A patch of methionine, leucine and isoleucine side chains poses an awkward chemical problem. It offers plenty of greasy surface to bury, but few directional interactions to fix a partner in one orientation. Such a patch, bordered by polar groups, was the site here on an HTH araC/xylS-type domain-containing protein from Bacillota, and the partner was a 72-residue minibinder. All structures and binding effects described here were computed, not measured.

Target sequence: MDWMQGMSNAIDFMEAYLLEPIDVDAIARQAGSSTFHFMRMFNMLTGFTVGEYIRNRRLTLAGSELALSDAKVIDVALKYGYETHESFTKAFRQFHGITPSAARKLSAPPKSIGKL

Starting binder sequence: HLPGMTPEQKKAEEAYLIKAYPIATHFKRLAKNRLKQLGGGNSPDAKGLRKAIKDTTQKMKEAAKRYKLLMQ

Here is the predicted structure of the unmutated complex.
């Protein structure tokens, strides 16, 4: 129960600060756990590192924003923590299987990794 | 038996148990799904997931027992 509540708190914290720089020590504090124990437990339960989870969540939300709004690709890239259009396009294609430009033509979001 | 609890303490314990049970159910499901993805076996992750499922199951039983006693 206690570790599960801690994990739930940490996930809520990650989602609330999804676009901020990753601070695993702060996330682990939300779980009431050492950073090492939290990272181990998170990876065991999810199969992701914290960084992978956050990156995949950001790309999921970016895909939704491109498909459902008029936002420019570069503005979405910057919003979701990418410094260049090229780095965003590479990561986006690797994750979604299509380019950001192609995703804008969809009536629904492409691939998604939901909140845990 | 839970002697000495104030009405405020009983209300707080009830609220905690009501929230904690669905969280435990969720993480038990995550652990089972992850164990299935690994195909079972005896890897450190598989052993850790079995332990998490066992601990979660035991704590859900204890929470249910405490809730029944609290509502008497």
């Amino acid at each position: 129960m206690d570790w599960m509540q801690g994990m739930s708190n940490a996930i809520d914290f990650m989602e609330a600060y999804l676009l901020e720089p990753i601070d695993v020590d702060a996330i682990a504090r939300q779980a009431g756990s050492s950073t090492f124990h939290f990272m181990r437990m998170f990876n065991m339960l999810t199969g992701f590192t914290v960084g992978e989870y956050i990156r995949n969540r950001r790309l999921t939300l970016a895909g939704s924003e491109l498909a459902l709004s008029d936002a420019k690709v570069i503005d979405v890239a910057l919003k979701y923590g990418y410094e260049t259009h090229e780095s965003f396009t590479k990561a986006f294609r690797q994750f979604h299987g299509i380019t950001p430009s192609a995703a804008r033509k969809l009536s629904a979001p492409p691939k998604s990794i939901g909140k845990l | 038996h839970l002697p000495g609890m104030t009405p405020e303490q009983k209300k707080a314990e009830e609220a905690y148990l009501i929230k904690a049970y669905p969280i435990a159910t969720h993480f038990k499901r995550l652990a089972k799904n992850r164990l299935k993805q690994l195909g079972g076996g005896n890897s450190p992750d598989a052993k850790g997931l079995r332990k998490a499922i066992k601990d979660t199951t035991q704590k859900m039983k204890e929470a249910a027992k405490r809730y029944k006693l609290l509502m008497q």

In the starting model, two binder helices met the target. The first laid Ile23, Ala24 and Phe27 against the target's N-terminal stretch around Met4, while its Arg34 reached target residues 45 to 47. The second helix also touched both regions. Each variant was compared with the parent sequence, meaning the best design up to that point.

The first swap was alanine 64 to valine, at a position on the binder's second helix with no lasting target contact. The valine form was predicted to grip the target about as tightly as the parent sequence. Val64 made no lasting contact either, although binder Asp45 now rested against target Met44. The extra carbons probably lay too far from the interface to matter, and alanine stayed.

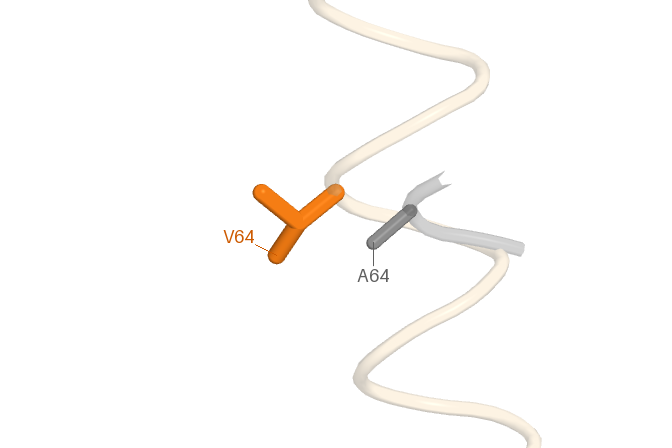
Alanine 64 to valine, with the old side chain in gray and the new in orange; target residues, blue in close-ups, are too distant to appear here. Each close-up shows one of several predicted models, with close polar atoms joined by dashes; only those that persist from model to model count as bonds in the text.

Leucine 49 to tyrosine changed a second-helix residue that lay against target Met44 and Leu45. What this swap did, basically, was sharply reduce predicted binding. The variant could not be placed reliably on the target, so there were no new contacts to read. A plausible inference is that a space suited to leucine could not take a longer, rigid ring with a polar tip.

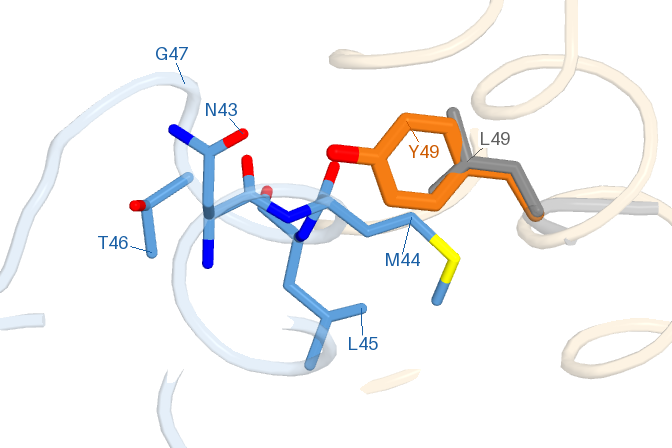
Leucine 49 to tyrosine, overlaid on the parent's pose beside target residues Asn43 to Gly47.

Aspartate 45 to phenylalanine, on the same helix, replaced a side chain that formed a salt bridge with target Arg40. The thing to know about this swap is that it greatly weakened the modelled interaction. No trustworthy bound arrangement emerged. Either the lost charge or the added bulk could have been responsible, and aspartate was retained.

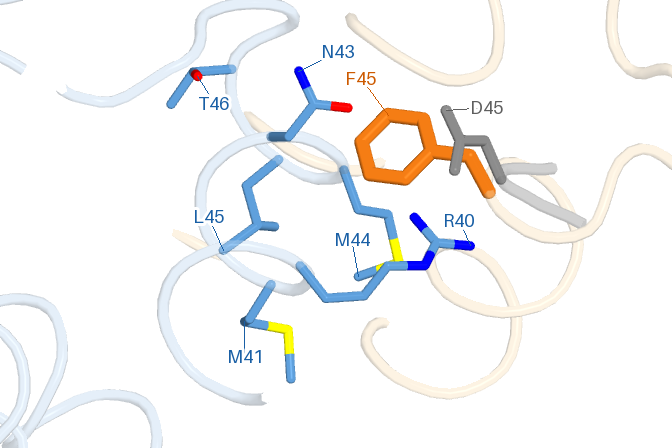
Aspartate 45 to phenylalanine, overlaid on the parent's pose near target Arg40, Met44 and Leu45.

Lysine 59 to glutamate reversed the charge of a second-helix residue that leaned on target Met1. Once this swap was made, the binder was expected to hold on about as tightly as the parent sequence. Glu59 still touched Met1 and added a hydrogen bond to its backbone, while binder Asp45 picked up target Met44. A hydrogen bond at a chain terminus often competes with water, which may explain why it bought nothing. The swap was not kept.

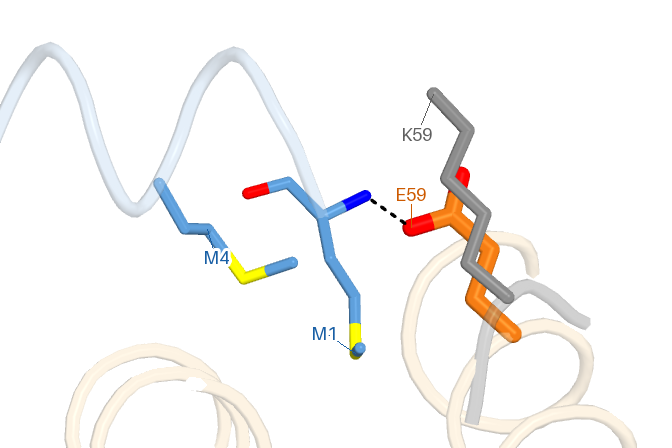
Lysine 59 to glutamate, with target Met1 and Met4.

Tyrosine 16 to leucine altered a first-helix residue that hydrogen-bonded to target Asp2. The prediction was that this variant, if tested, should come out far ahead of the parent sequence. Leu16 itself had no persistent target contact. Elsewhere, however, binder Arg34 gained a hydrogen bond to the backbone of target Met44, and binder Asp55 both hydrogen-bonded to and pressed against target Trp3. Binder Ala24 let go of target Met1 and Met4, and binder Lys59 left Met1.

Removing the tyrosine may have let the helices settle differently, trading contacts at the target's tip for better-anchored ones. A residue can make a respectable hydrogen bond and still hold back the interface as a whole. This variant became the parent sequence.

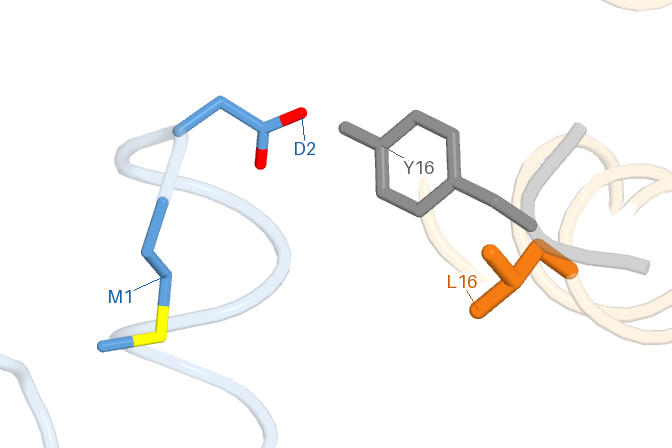
Tyrosine 16 to leucine, with target Met1 and Asp2.

Methionine 60 to lysine came next, at a second-helix position that did not steadily touch the target. In the model, this swap rendered the binder stickier toward the target. Lys60 also lacked a steady partner, so the contacts did not explain the gain. Lysine generally suits an exposed helix surface better than methionine does, but that is only a guess at the cause. The parent sequence now carried both Leu16 and Lys60.

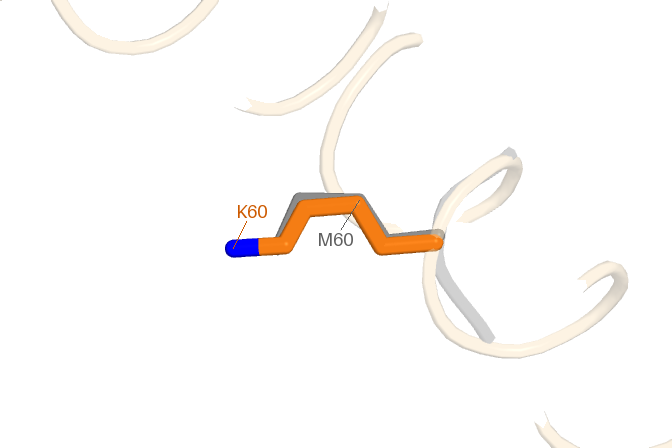
Methionine 60 to lysine, with no target residue near enough to draw.

Arginine 34 to glutamine shortened a first-helix side chain that lay along target Leu45, Thr46 and Gly47 and hydrogen-bonded to the Met44 backbone. The glutamine form was predicted to grip the target far less tightly. It found no convincing position on the target. A target helix ends at this spot, and such ends typically expose backbone carbonyls that welcome a positive hydrogen-bond donor. Glutamine can donate, but presumably lacked the reach or the charge.

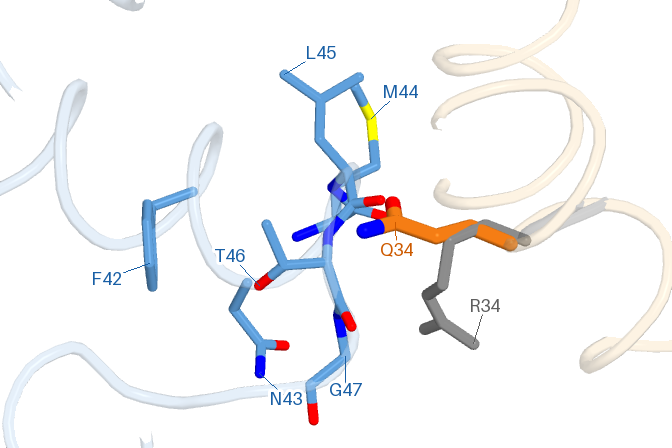
Arginine 34 to glutamine, superimposed on the parent's pose with target residues Phe42 to Gly47.

Histidine 26 to phenylalanine exchanged one ring for another where the first helix touched target Leu116. In essence, this swap left computed binding about as it was. Phe26 kept the Leu116 contact, and its neighbour Phe27 added one with target Leu45. Either ring apparently offered enough surface to the leucine, and histidine stayed.

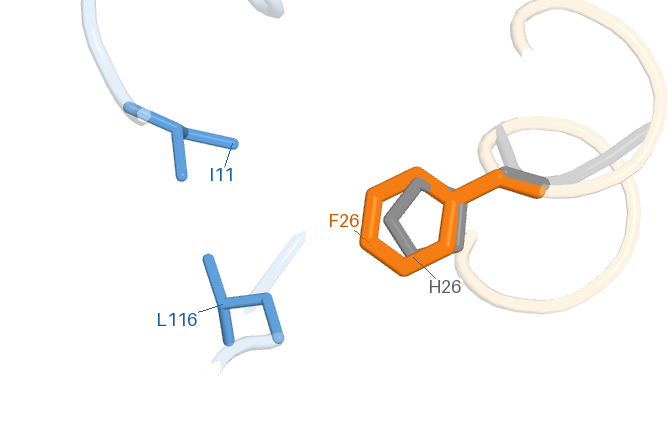
Histidine 26 to phenylalanine, with target Ile11 and Leu116.

Alanine 31 to isoleucine enlarged a first-helix residue that only grazed target Leu45. The point to take from this swap is that it weakened the predicted interaction. Ile31 did settle against Leu45, as did binder Leu30, and binder Ala24 regained target Met4. But binder Phe27 lost target Ile11, and binder Asp55 no longer packed against target Trp3. The branched side chain may have acted as a wedge, creating local contact at the expense of the wider fit. It was not carried forward.

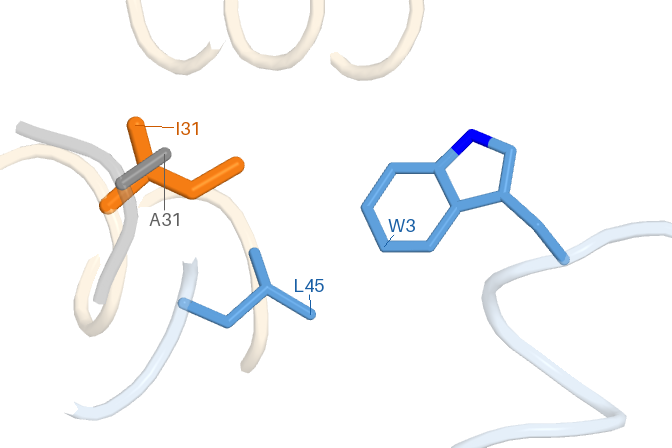
Alanine 31 to isoleucine, with target Trp3 and Leu45.

Arginine 34 to lysine kept a positive charge on the residue that bonded to the target's Met44 backbone and ran along Leu45 to Gly47. With this swap made, the binder was expected to grip far more loosely than the parent sequence. No dependable complex was modelled. Charge alone therefore seemed insufficient, perhaps because lysine is shorter and lacks arginine's flat guanidinium group, which can pack and donate hydrogen bonds at once.

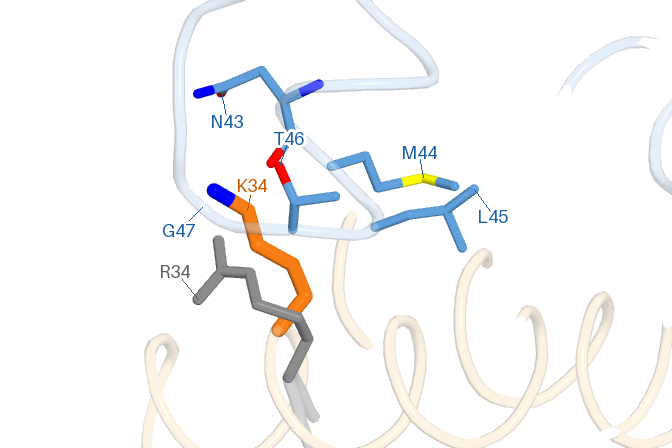
Arginine 34 to lysine, superimposed on the parent's pose with target residues Asn43 to Gly47.

Arginine 34 to isoleucine offered a purely hydrophobic side chain to that same target stretch, Met44 to Gly47. Were it tested, the prediction said, it should fall far behind the parent sequence. Its placement on the target was too uncertain to interpret. Isoleucine is short and has no side-chain donor, and greasiness near target Leu45 apparently could not make up for that.

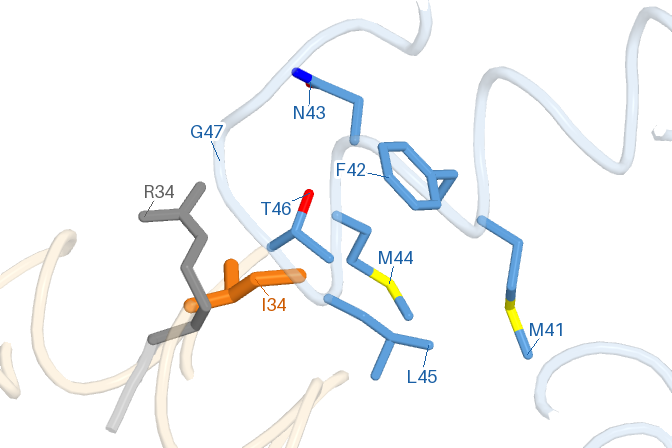
Arginine 34 to isoleucine, superimposed on the parent's pose with target residues Met41 to Gly47.

Lysine 59 to histidine revisited a residue whose partners had changed: it now formed a salt bridge with target Asp2 and lay against target Met4. This swap made the modelled binder less sticky toward the target. His59 touched both residues but formed no salt bridge, as would be expected of a mostly neutral ring. Losing that pairing was the likely cost, and lysine stayed. Glutamate had been tolerated here earlier, but in a parent sequence with no such bridge to lose.

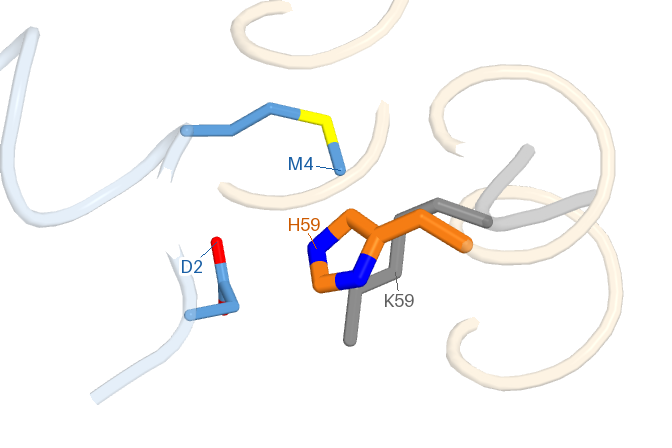
Lysine 59 to histidine, with target Asp2 and Met4.

Arginine 34 to tryptophan put a large, flat hydrogen-bond donor in place of the side chain contacting target Met44 to Gly47. The tryptophan form was computed to hold the target far less tightly. The binder adopted a different pose, with Trp34 against target Gly63, His96, Ile98, Ala103 and Leu106. Those contacts belonged to another surface and were no sign of a better fit. Like the other replacements, tryptophan seemingly could not reproduce arginine's combination of reach, shape and charge.

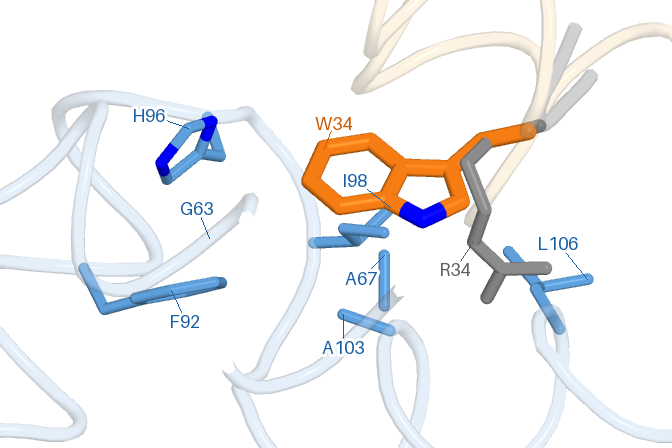
Arginine 34 to tryptophan, with the parent binder overlaid on the new pose near target Gly63, His96, Ile98, Ala103 and Leu106.

Leucine 30 to methionine changed a first-helix residue that just brushed target Leu45. What this did to predicted binding was leave it essentially unchanged. Met30 reached both Leu45 and Leu116 of the target. Its flexible chain probably adapted to the available space, with the cost of ordering it perhaps offsetting the extra contact. Leucine was retained.

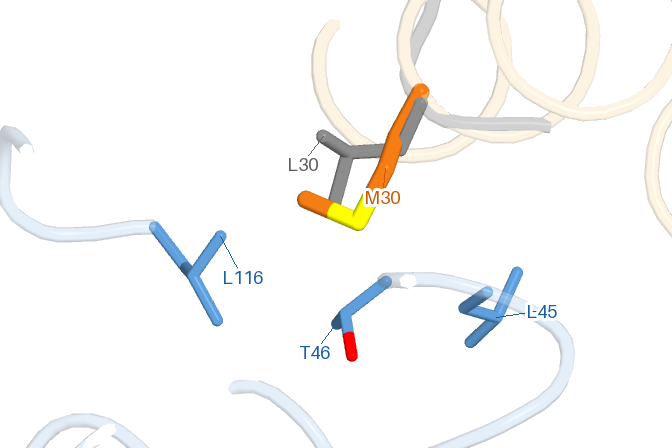
Leucine 30 to methionine, with target Leu45, Thr46 and Leu116.

Leucine 30 to phenylalanine placed a ring at the same glancing contact with target Leu45. The thing to note is that this swap severely weakened the computed interaction. Phe30 lay against target Leu116 but not Leu45. That difference alone hardly explained so large a loss, though a rigid ring may have fitted poorly where leucine and methionine could adjust.

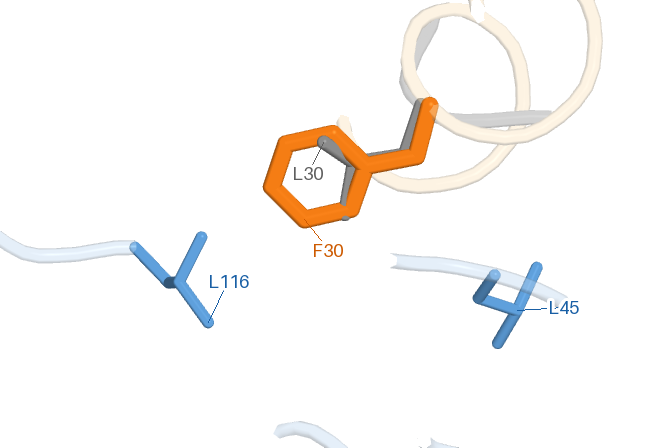
Leucine 30 to phenylalanine, with target Leu45 and Leu116.

Aspartate 55 to glutamate lengthened the second-helix residue that hydrogen-bonded to and rested on target Trp3. After this swap, the binder was predicted to grip about as tightly as the parent sequence. Glu55 kept the hydrogen bond but lost the packing, suggesting that either carboxylate could serve the tryptophan. Aspartate stayed.

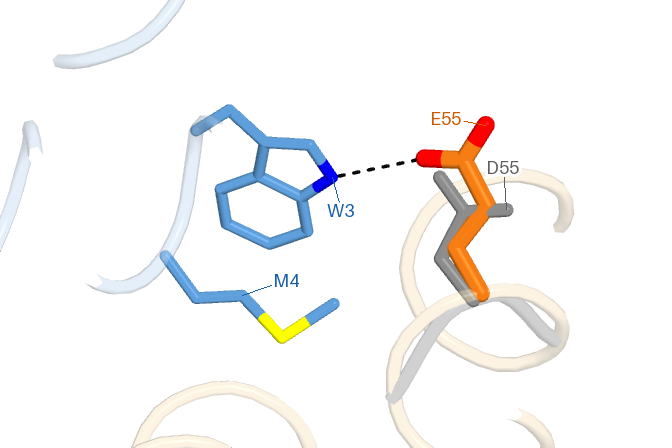
Aspartate 55 to glutamate, with target Trp3 and Met4.

The best design overall carried two swaps, tyrosine 16 to leucine and methionine 60 to lysine. It was predicted to bind far better than the starting design, and its interface was modelled with confidence.

Final binder sequence: HLPGMTPEQKKAEEALLIKAYPIATHFKRLAKNRLKQLGGGNSPDAKGLRKAIKDTTQKKKEAAKRYKLLMQ

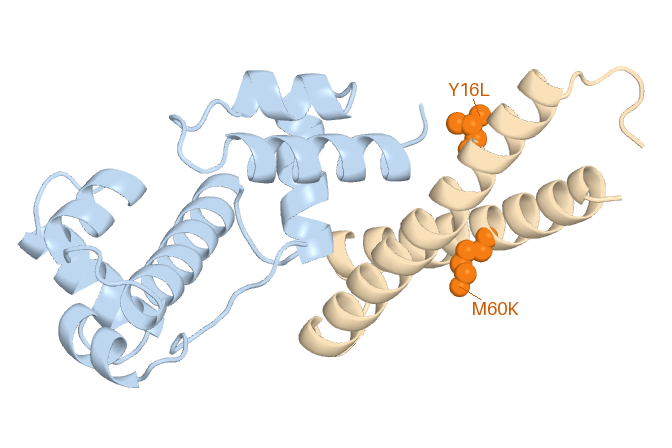
The final complex, with the target in pale blue, the binder in pale orange and the changed side chains, Leu16 and Lys60, as orange spheres.

Taken together, the predictions favored a binder that covered two hydrophobic regions and made polar contacts at their edges. In the target's N-terminal region, binder Phe27 spanned Trp3, Met4, Met7, Ser8 and Ile11, supported by binder Ile23, Ala52 and Thr56, although none of these binder positions was varied. At the rim, the models favored a carboxylate at binder position 55 for target Trp3 and lysine at 59 for target Asp2. Around target Met44 and Leu45, they favored leucine at binder position 49, aspartate at 45 and, most clearly, arginine at 34, where no replacement tried came close.

The models also preferred a small residue at binder position 31 and leucine or methionine at 30, while accepting histidine or phenylalanine at 26. The things to avoid were the aromatic rings tried at 30, 45 and 49, added bulk at 31, and the loss of Arg34. Finally, they favored leucine over tyrosine at 16 and lysine over methionine at 60. Neither new residue steadily touched the target, so positions outside the contact surface deserved as much attention as those within it.